Client: My target is a predicted bacterial transcriptional regulator, possibly one domain of it: MAIKRVVAWQIAQEMKAQHLSKTALAQKMHTSRAALNRLLDETDTSLTLTTLTSAAKALGKNLRIELA
The starting antibody Fv is: VH: QVQLVQSGAEVKKPGSSVKVSCKASGGSISDYYISWVRQAPGQGLEWMGWILPLLDGTNYAQKFQGRVIITADESSNTAYMELNSLKSEDTAVYYCAKSDISFGGGFTIKISGRLDIWGQGTMVTVSS VL: DIVLTQTPLSLPVSLGDQASISCRSSQSLLHSNGNTYLHWYLQKPGQSPKLLIYKVSNRFSGVPDRFSGSGSGTDFTLKISRVEAEDLGVYFCSQVDKDFTTTFGAGTKLELK

In silico complex, binder last:
């Protein structure tokens, strides 16, 4: 699934840029480390708007939907 | 090549509900924005709403708000449109159609907005 | 609530004619990003609609170059330089607004005289 792979990669790159561990990001998201591992697993199809919004907020970003 | 194959024609009584399926092949529905559009006999096209299956996000045209439910099942690669409280004026051909999505930088989901692949249509007839 | 008004509703032609179809919107379709999300579809008899033109003037893949789109703001035009039998059917303009809602024009039926 190409979109999930890009999402997982972008979250991982932003975690590296901010020096955040998985444990730290999960805490900022108010979720478990296991749930975060599923979000970062490019083969998992459980991505939701709520989860993506929570990850973006925890990384100091805003989720946006635009016309291209 | 991507195809959208819809469920067969249905005959319904007023007051009942219908659920039309739209199965994708040649691609994953999680990479799409799926719209539902209907066409009454001899009439034009009427947009009903869309789903973004990746995020389970929906948006409904105000005319159908409260009567339409659009869902997706990623495991079967299928989107669904359910229309409740059917009336004779709901007699129409119901289409699903897709637009591509992509994920850009800055946590942005980009929607092309154009409906490039359409299902074959599902005739729903509402009569007593 | 953007309304698209197509004229004419019926356009009788002979094969080989030039055809011109108008789509007029109730408000400007210019998006803040500089794009205009005005699209054209053809529905041939007994078929599903097919995308012809997207974002005013871009031909979709496989669409012959006898089809061209133009316009800006509130006024848009689809032209067919030489009508062929396969071009007969109903043409719809559509728009996608900033809230990702879609509206369609009522359609223009291109038919033989």
């Amino acid at each position: 699934m190409a979109i999930k792979r890009v999402v997982a990669w972008q979250i991982a790159q932003e975690m590296k840029a901010q020096h955040l561990s998985k444990t730290a990001l999960a805490q900022k998201m108010h979720t478990s480390r296991a749930a975060l591992n599923r979000l970062l697993d490019e083969t998992d199809t459980s991505l939701t708007l709520t989860t993506l919004t929570s990850a973006a907020k925890a990384l100091g970003k805003n989720l946006r939907i635009e016309l291209a | 090549q991507v195809q959208l194959v819809q469920s067969g024609a249905e005959v319904k009584k007023p007051g009942s509900s219908v659920k039309v399926s739209c199965k994708a092949s040649g691609g994953s529905i999680s990479d799409y924005y799926i719209s539902w559009v209907r066409q009454a006999p001899g009439q034009g096209l009427e947009w009903m709403g869309w789903i973004l299956p990746l995020l389970d996000g929906t948006n409904y045209a105000q005319k159908f708000q409260g009567r339409v439910i659009i869902t997706a099942d990623e495991s079967s690669n299928t989107a669904y449109m359910e229309l409740n409280s059917l009336k004779s004026e709901d007699t129409a051909v119901y289409y699903c159609a897709k637009s591509d999505i992509s994920f850009g930088g800055g946590f942005t989901i980009k929607i092309s907005g154009r409906l490039d692949i359409w299902g074959q249509g599902t005739m729903v007839t509402v009569s007593s | 609530d953007i309304v698209l008004t197509q004229t004419p509703l019926s356009l009788p032609v002979s094969l080989g004619d030039q055809a011109s179809i108008s789509c007029r919107s109730s408000q400007s379709l210019l998006h803040s990003n500089g794009n205009t999300y005005l699209h054209w579809y053809l529905q041939k008899p007994g078929q599903s609609p097919k995308l012809l033109i997207y974002k005013v003037s871009n031909r979709f893949s496989g669409v012959p170059d006898r089809f061209s789109g133009s316009g800006s703001g509130t006024d848009f035009t689809l032209k067919i330089s030489r009508v062929e039998a396969e071009d007969l059917g109903v043409y719809f303009c559509s728009q996608v607004d900033k809230d990702f809602t879609t509206t369609f024009g009522a359609g223009t039926k291109l038919e033989l005289k």
How does it sit?

Consultant: All structures and binding changes here are computed, not measured. Numbering runs sequentially along each chain. Heavy-chain CDR-H3 pairs its backbone with the target's Arg64, Glu66 and Ala68, along its terminal strand and tail, while heavy-chain Phe103 and Phe107 rest against target helices. CDR-H2 covers target Ile3, Leu47 and Leu49, and the light chain gathers around target Leu67.

Client: What about heavy-chain serine 102 to leucine with light-chain phenylalanine 100 to tyrosine?

Consultant: The candidate ranks about level with the start, which remains the incumbent. Position 102 only grazes target Ile3 either way. Tyr100 keeps the ring's contacts with target Ile65, Glu66 and Leu67 and adds a hydrogen bond to the Ile65 backbone, without evident benefit.

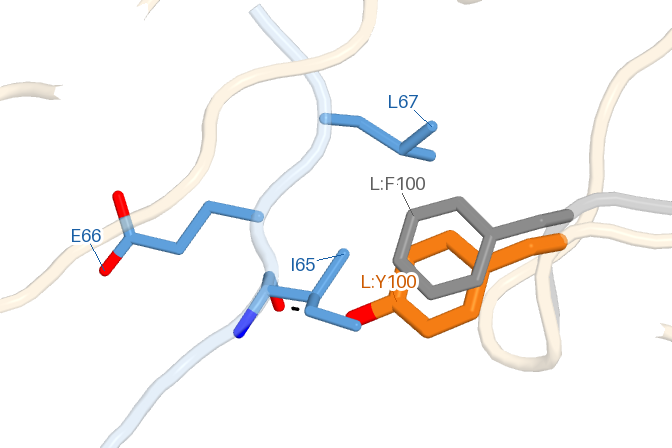
Light-chain phenylalanine 100 to tyrosine beside target Ile65, Glu66 and Leu67, with old side chains gray, new ones orange and target residues blue. Dashes in these pictures mark polar contacts in a single prediction; a bond that most other predictions lack is treated as absent in the text.

Client: Heavy-chain isoleucine 111 to valine?

Consultant: It ranks higher and becomes the incumbent. This CDR-H3 residue keeps its backbone hydrogen bonds to target Glu66 and Ala68 but no longer leans on Ile65. Perhaps a smaller side chain lets the strands pair more comfortably.

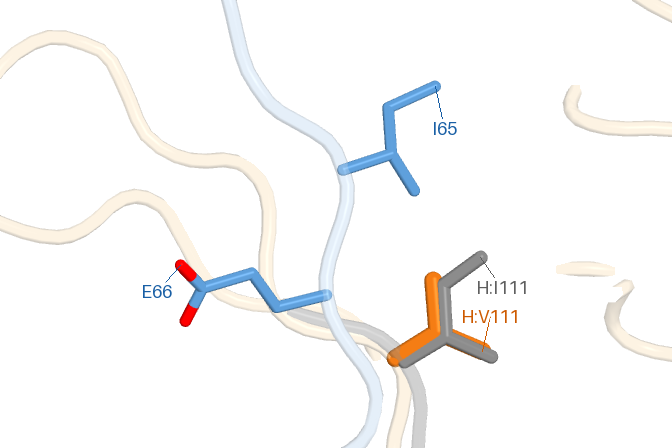
Heavy-chain isoleucine 111 to valine, with target Ile65 and Glu66.

Client: Heavy-chain glycine 105 to glutamine?

Consultant: That is expected to hurt, so it is dropped. Both residues merely brush target Gln10. Elsewhere, heavy-chain Thr108 gains a hydrogen bond to target Arg64, but contacts with Ile3, Leu47 and Leu59 are lost. The loop may need glycine's flexibility here.

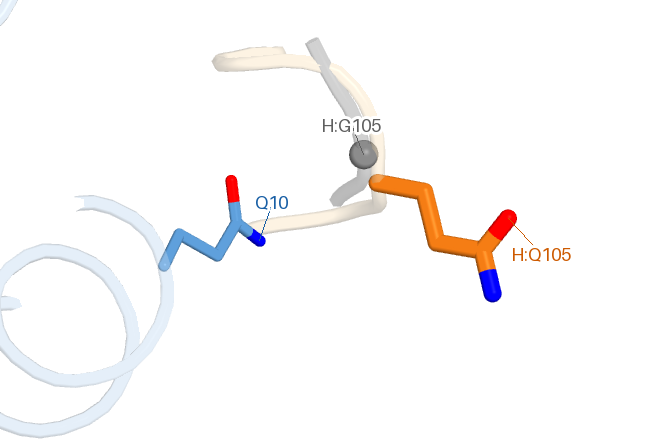
Heavy-chain glycine 105 to glutamine, near target Gln10.

Client: Take heavy-chain leucine 54 to phenylalanine, glycine 104 to histidine and lysine 110 to arginine, plus light-chain phenylalanine 100 to isoleucine.

Consultant: Together they rank higher, and all enter the incumbent. Phe54 still covers target Ile3 and Leu47, and Ile100 retains the strand contacts. His104 gives up a backbone hydrogen bond to target Gln10, while Arg110 forms a salt bridge with Glu66. Another appears between heavy-chain framework Glu74 and target Lys4. No single mutation can take the credit.

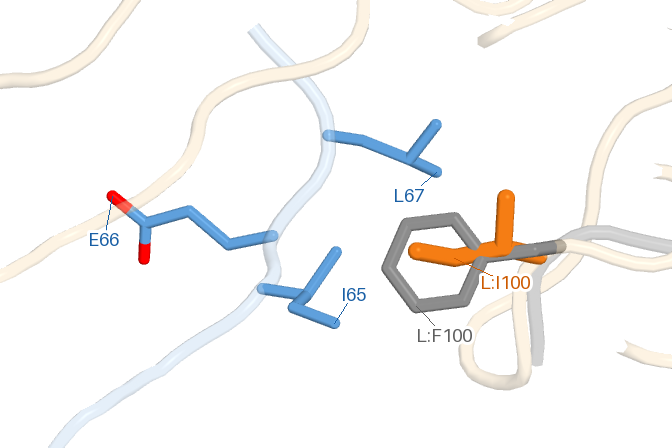
Light-chain phenylalanine 100 to isoleucine, against target Ile65, Glu66 and Leu67.

Client: Heavy-chain phenylalanine 103 to valine and arginine 110 to asparagine, with light-chain histidine 31 to methionine and tyrosine 37 to tryptophan?

Consultant: This candidate ranks lower, and the incumbent stays. Val103 falls short of target Gln10, neutral Asn110 loses the Glu66 salt bridge, and Trp37 lacks tyrosine's hydrogen bond to the Ala68 backbone. Position 31 stays marginal. Any of those losses could matter.

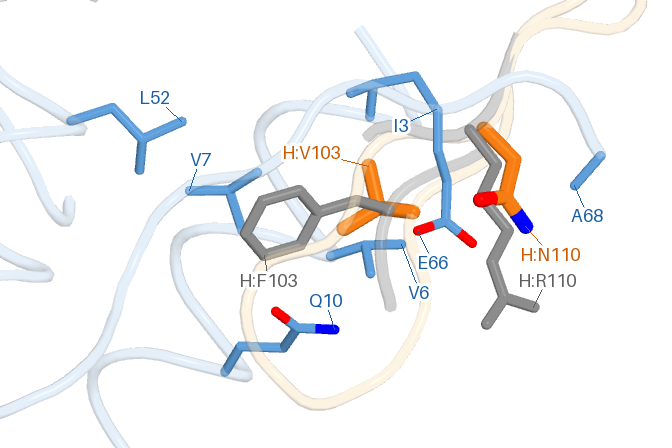
Heavy-chain phenylalanine 103 to valine and arginine 110 to asparagine, with target residues including Val7, Gln10 and Glu66.

Client: In the heavy chain, serine 30 to aspartate, leucine 52 to tyrosine, phenylalanine 107 to valine and threonine 108 to asparagine?

Consultant: They rank far lower and are discarded. No reliable pose emerges, so the new contacts are unknown. Positions 30 and 52 are peripheral in the incumbent, whereas Thr108 hydrogen-bonds to target Arg64 and Phe107 nestles among Ile11, Leu52, Ala56, Leu59, Lys61 and Leu63. Shrinking that ring is a plausible, unisolated cause.

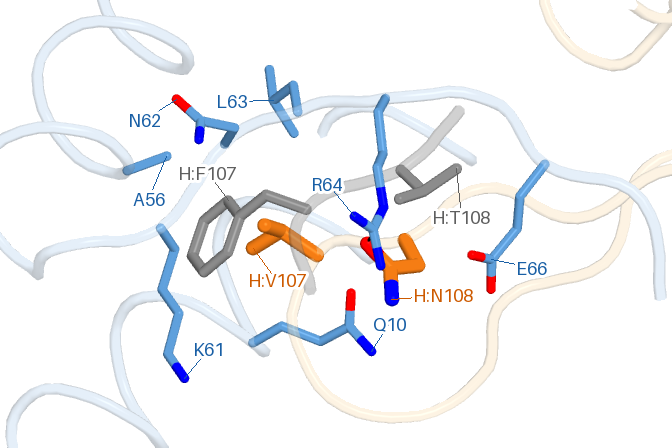
Heavy-chain phenylalanine 107 to valine and threonine 108 to asparagine, near target Ala56, Lys61, Leu63 and Arg64.

Client: Heavy-chain aspartate 31 to tyrosine, leucine 55 to histidine and phenylalanine 103 to valine, with light-chain isoleucine 100 to methionine?

Consultant: Expect these to hurt greatly; none is kept. Tyr31 loses aspartate's hydrogen bonds to the target's N-terminal backbone. His55 gives up the backbone bond to target Leu49 and contact with Leu47, Thr48 and Leu52. Val103 misses target Val7 and Gln10, and Met100 misses Glu66. The damage may be cumulative.

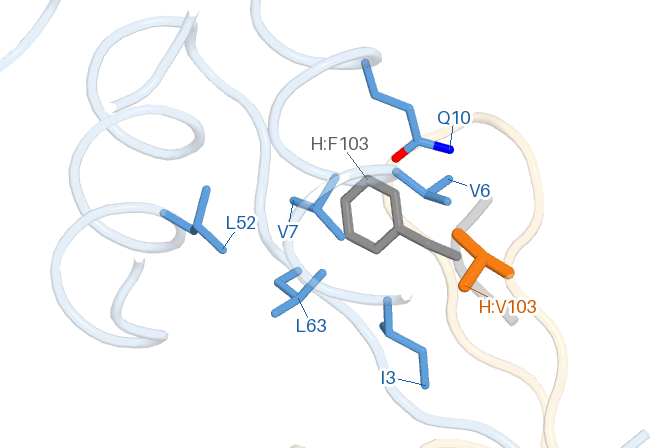
Heavy-chain phenylalanine 103 to valine, with target Ile3, Val6, Val7 and Gln10.

Client: Heavy-chain isoleucine 109 to aspartate alone?

Consultant: It ranks far below the incumbent, which stands, and yields no trustworthy arrangement. Ile109 lies against target Leu63 and Ile65 while its backbone pairs with Arg64 and Glu66. Burying a charge on that greasy surface probably disrupts the pairing.

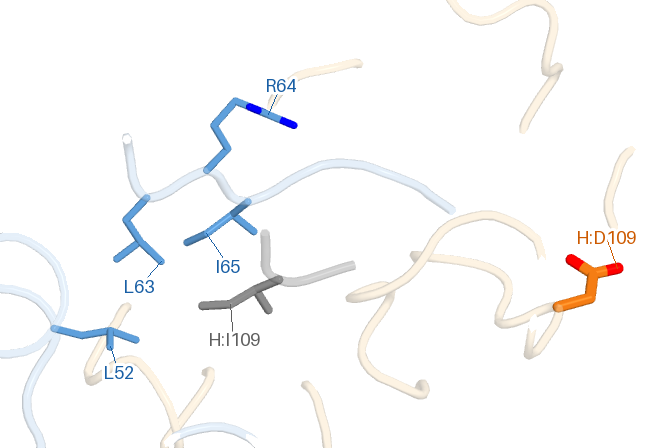
Heavy-chain isoleucine 109 to aspartate, laid onto the earlier pose beside target Leu63, Arg64 and Ile65.

Client: Heavy-chain glycine 106 to aspartate with light-chain aspartate 97 to glycine?

Consultant: The pair is expected to help and joins the incumbent. Asp106 only skims target Asn62, and position 97 hardly reaches Leu67 before or after. Heavy-chain Leu52 now meets target Ile65, while Phe107 loses some packing. These contacts do not clearly explain the gain.

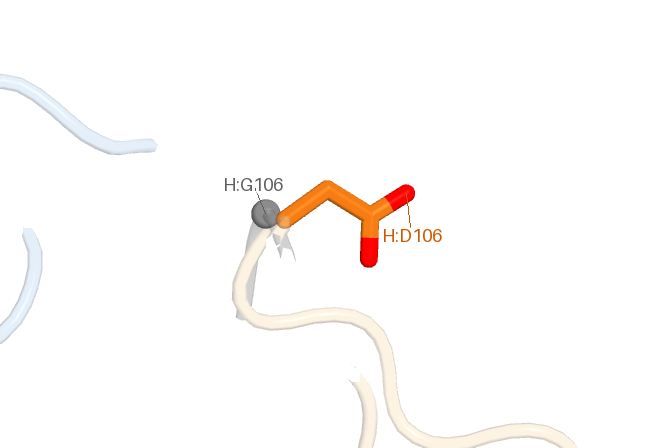
Heavy-chain glycine 106 to aspartate, with no target residue close enough to draw.

Client: Heavy-chain phenylalanine 107 to glutamate and isoleucine 109 to tryptophan?

Consultant: Far lower in rank, with no credible pose, so neither carries forward. Both original residues combine hydrophobic packing with backbone bonds to the target strand. Glutamate would bring charge toward target Ile11 and Leu59, and tryptophan might crowd Leu63 and Ile65. Either could be responsible.

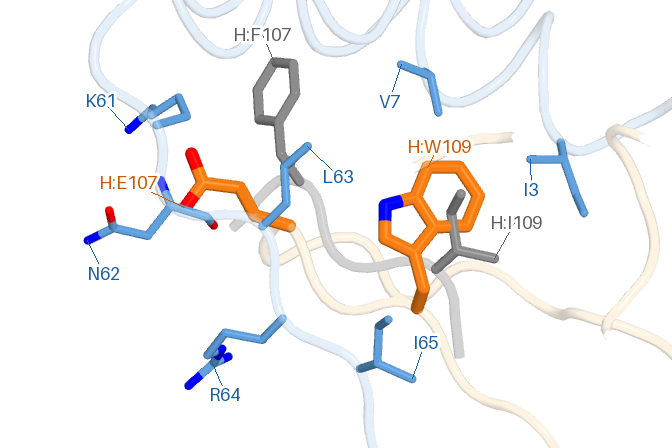
Heavy-chain phenylalanine 107 to glutamate and isoleucine 109 to tryptophan, near target Lys61, Leu63 and Ile65.

Client: Heavy-chain valine 111 to phenylalanine?

Consultant: It ranks lower, so valine stays. The backbone bonds persist and the ring reaches target Ile65, but heavy-chain Leu52 loses Ile65 and light-chain Ile100 loses Glu66. Since isoleucine also trails valine, bulk here probably crowds its neighbours.

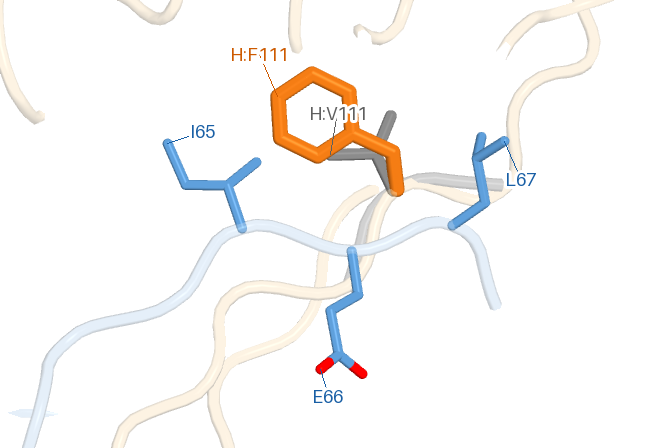
Heavy-chain valine 111 to phenylalanine, beside target Ile65, Glu66 and Leu67.

Client: Light-chain glycine 97 to aspartate?

Consultant: The ranking is essentially unchanged, and the incumbent keeps glycine. Either residue scarcely meets target Leu67. This reversal suggests that heavy-chain Asp106 supplies the earlier pair's gain, perhaps through loop shape or attraction toward target Arg64.

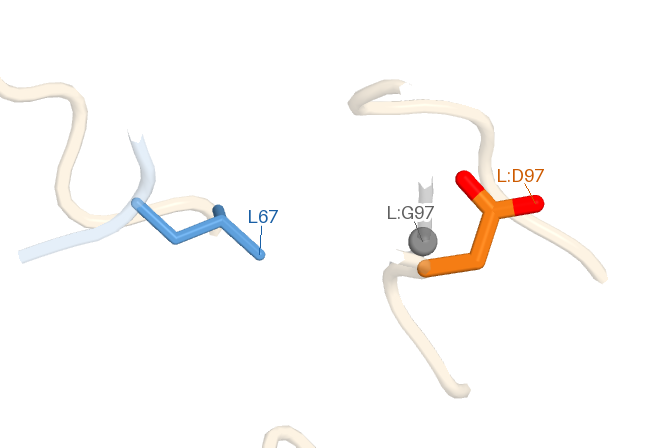
Light-chain glycine 97 to aspartate, near target Leu67.

Client: Heavy-chain phenylalanine 54 to serine and serine 112 to arginine?

Consultant: They are expected to hurt badly and are set aside. Ser54 trades the ring's packing against target Ile3, Lys4 and Leu47 for a backbone hydrogen bond to Lys4. Position 112 remains at the fringe, making the lost ring the likelier cause.

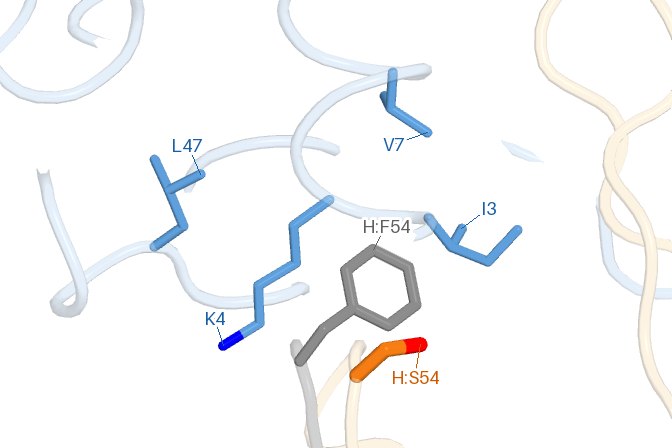
Heavy-chain phenylalanine 54 to serine, with target Ile3, Lys4, Val7 and Leu47.

Client: Heavy-chain phenylalanine 54 to arginine?

Consultant: This ranks far lower, so phenylalanine remains. Arg54 leaves the Ile3 patch for target Leu49 and Thr50, hydrogen-bonding to the latter, and heavy-chain Asp31 loses its hold on the target's N-terminus. A salt bridge from heavy-chain Asp106 to target Arg64 does not compensate. The patch apparently prefers a hydrophobic partner, and its Lys4 may repel arginine.

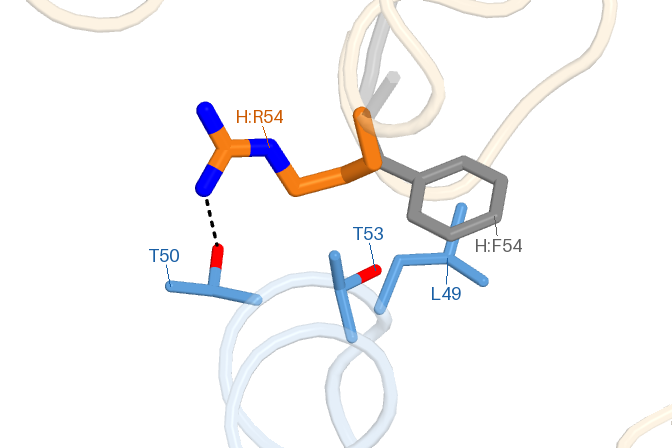
Heavy-chain phenylalanine 54 to arginine, with the old binder laid onto the new pose near target Leu49, Thr50 and Thr53.

Client: Heavy-chain phenylalanine 103 to methionine, with histidine 104 to tyrosine, valine 111 to tyrosine and serine 112 to tyrosine?

Consultant: The candidate falls far below the incumbent. The tyrosines add contacts with target Gln10, Glu66, Leu67 and Ala68, but Met103 loses Ile3, and heavy-chain Leu55 loses its backbone bond to Leu49. Crowding at 111 would fit the earlier results, though it is not isolated here.

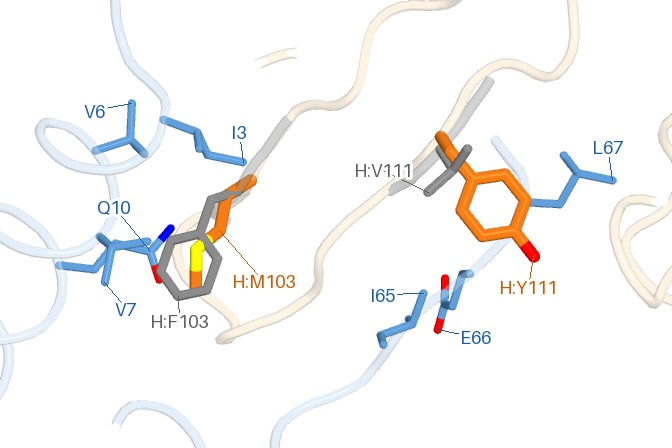
Heavy-chain phenylalanine 103 to methionine and valine 111 to tyrosine, with target residues including Ile3, Gln10 and Glu66.

Client: Which design is best overall?

Consultant: The incumbent, ranking far above the start with a confidently predicted interface. It carries heavy-chain Phe54, His104, Asp106, Arg110 and Val111, and light-chain Gly97 and Ile100: VH: QVQLVQSGAEVKKPGSSVKVSCKASGGSISDYYISWVRQAPGQGLEWMGWILPFLDGTNYAQKFQGRVIITADESSNTAYMELNSLKSEDTAVYYCAKSDISFHGDFTIRVSGRLDIWGQGTMVTVSS VL: DIVLTQTPLSLPVSLGDQASISCRSSQSLLHSNGNTYLHWYLQKPGQSPKLLIYKVSNRFSGVPDRFSGSGSGTDFTLKISRVEAEDLGVYFCSQVGKDITTTFGAGTKLELK

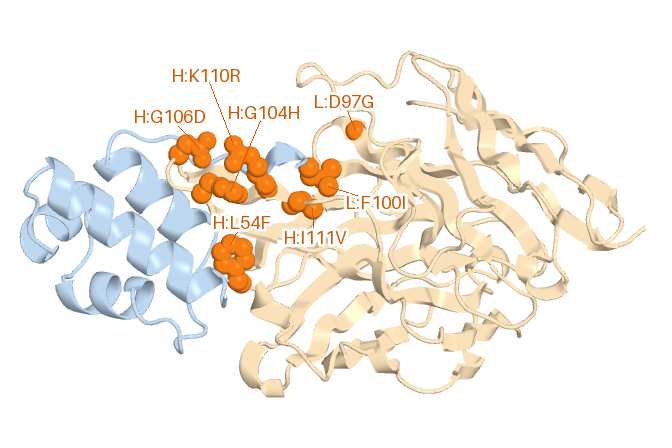
The final complex, target pale blue and binder pale orange, with side chains that differ from the start as orange spheres.

Client: What does this target want?

Consultant: The predictions favor backbone pairing with its terminal strand through heavy-chain 107, 109 and 111, with an aromatic ring at 107, an aliphatic side chain at 109 and a small valine at 111. They favor hydrophobic cover around target Ile3, Val7 and Leu47 from heavy-chain Phe54, Leu55 and Phe103, although the evidence for 55, 103 and 107 comes from combined mutations.

At the edges, the best design has heavy-chain Asp31 and light-chain Tyr37 hydrogen-bonding to the target's ends, and heavy-chain Asp106 appears useful. Arg110's salt bridge is absent from the final model, so its value is uncertain. In the heavy chain, avoid charge at 54 or 109, bulk at 111 and glutamine in place of Gly105.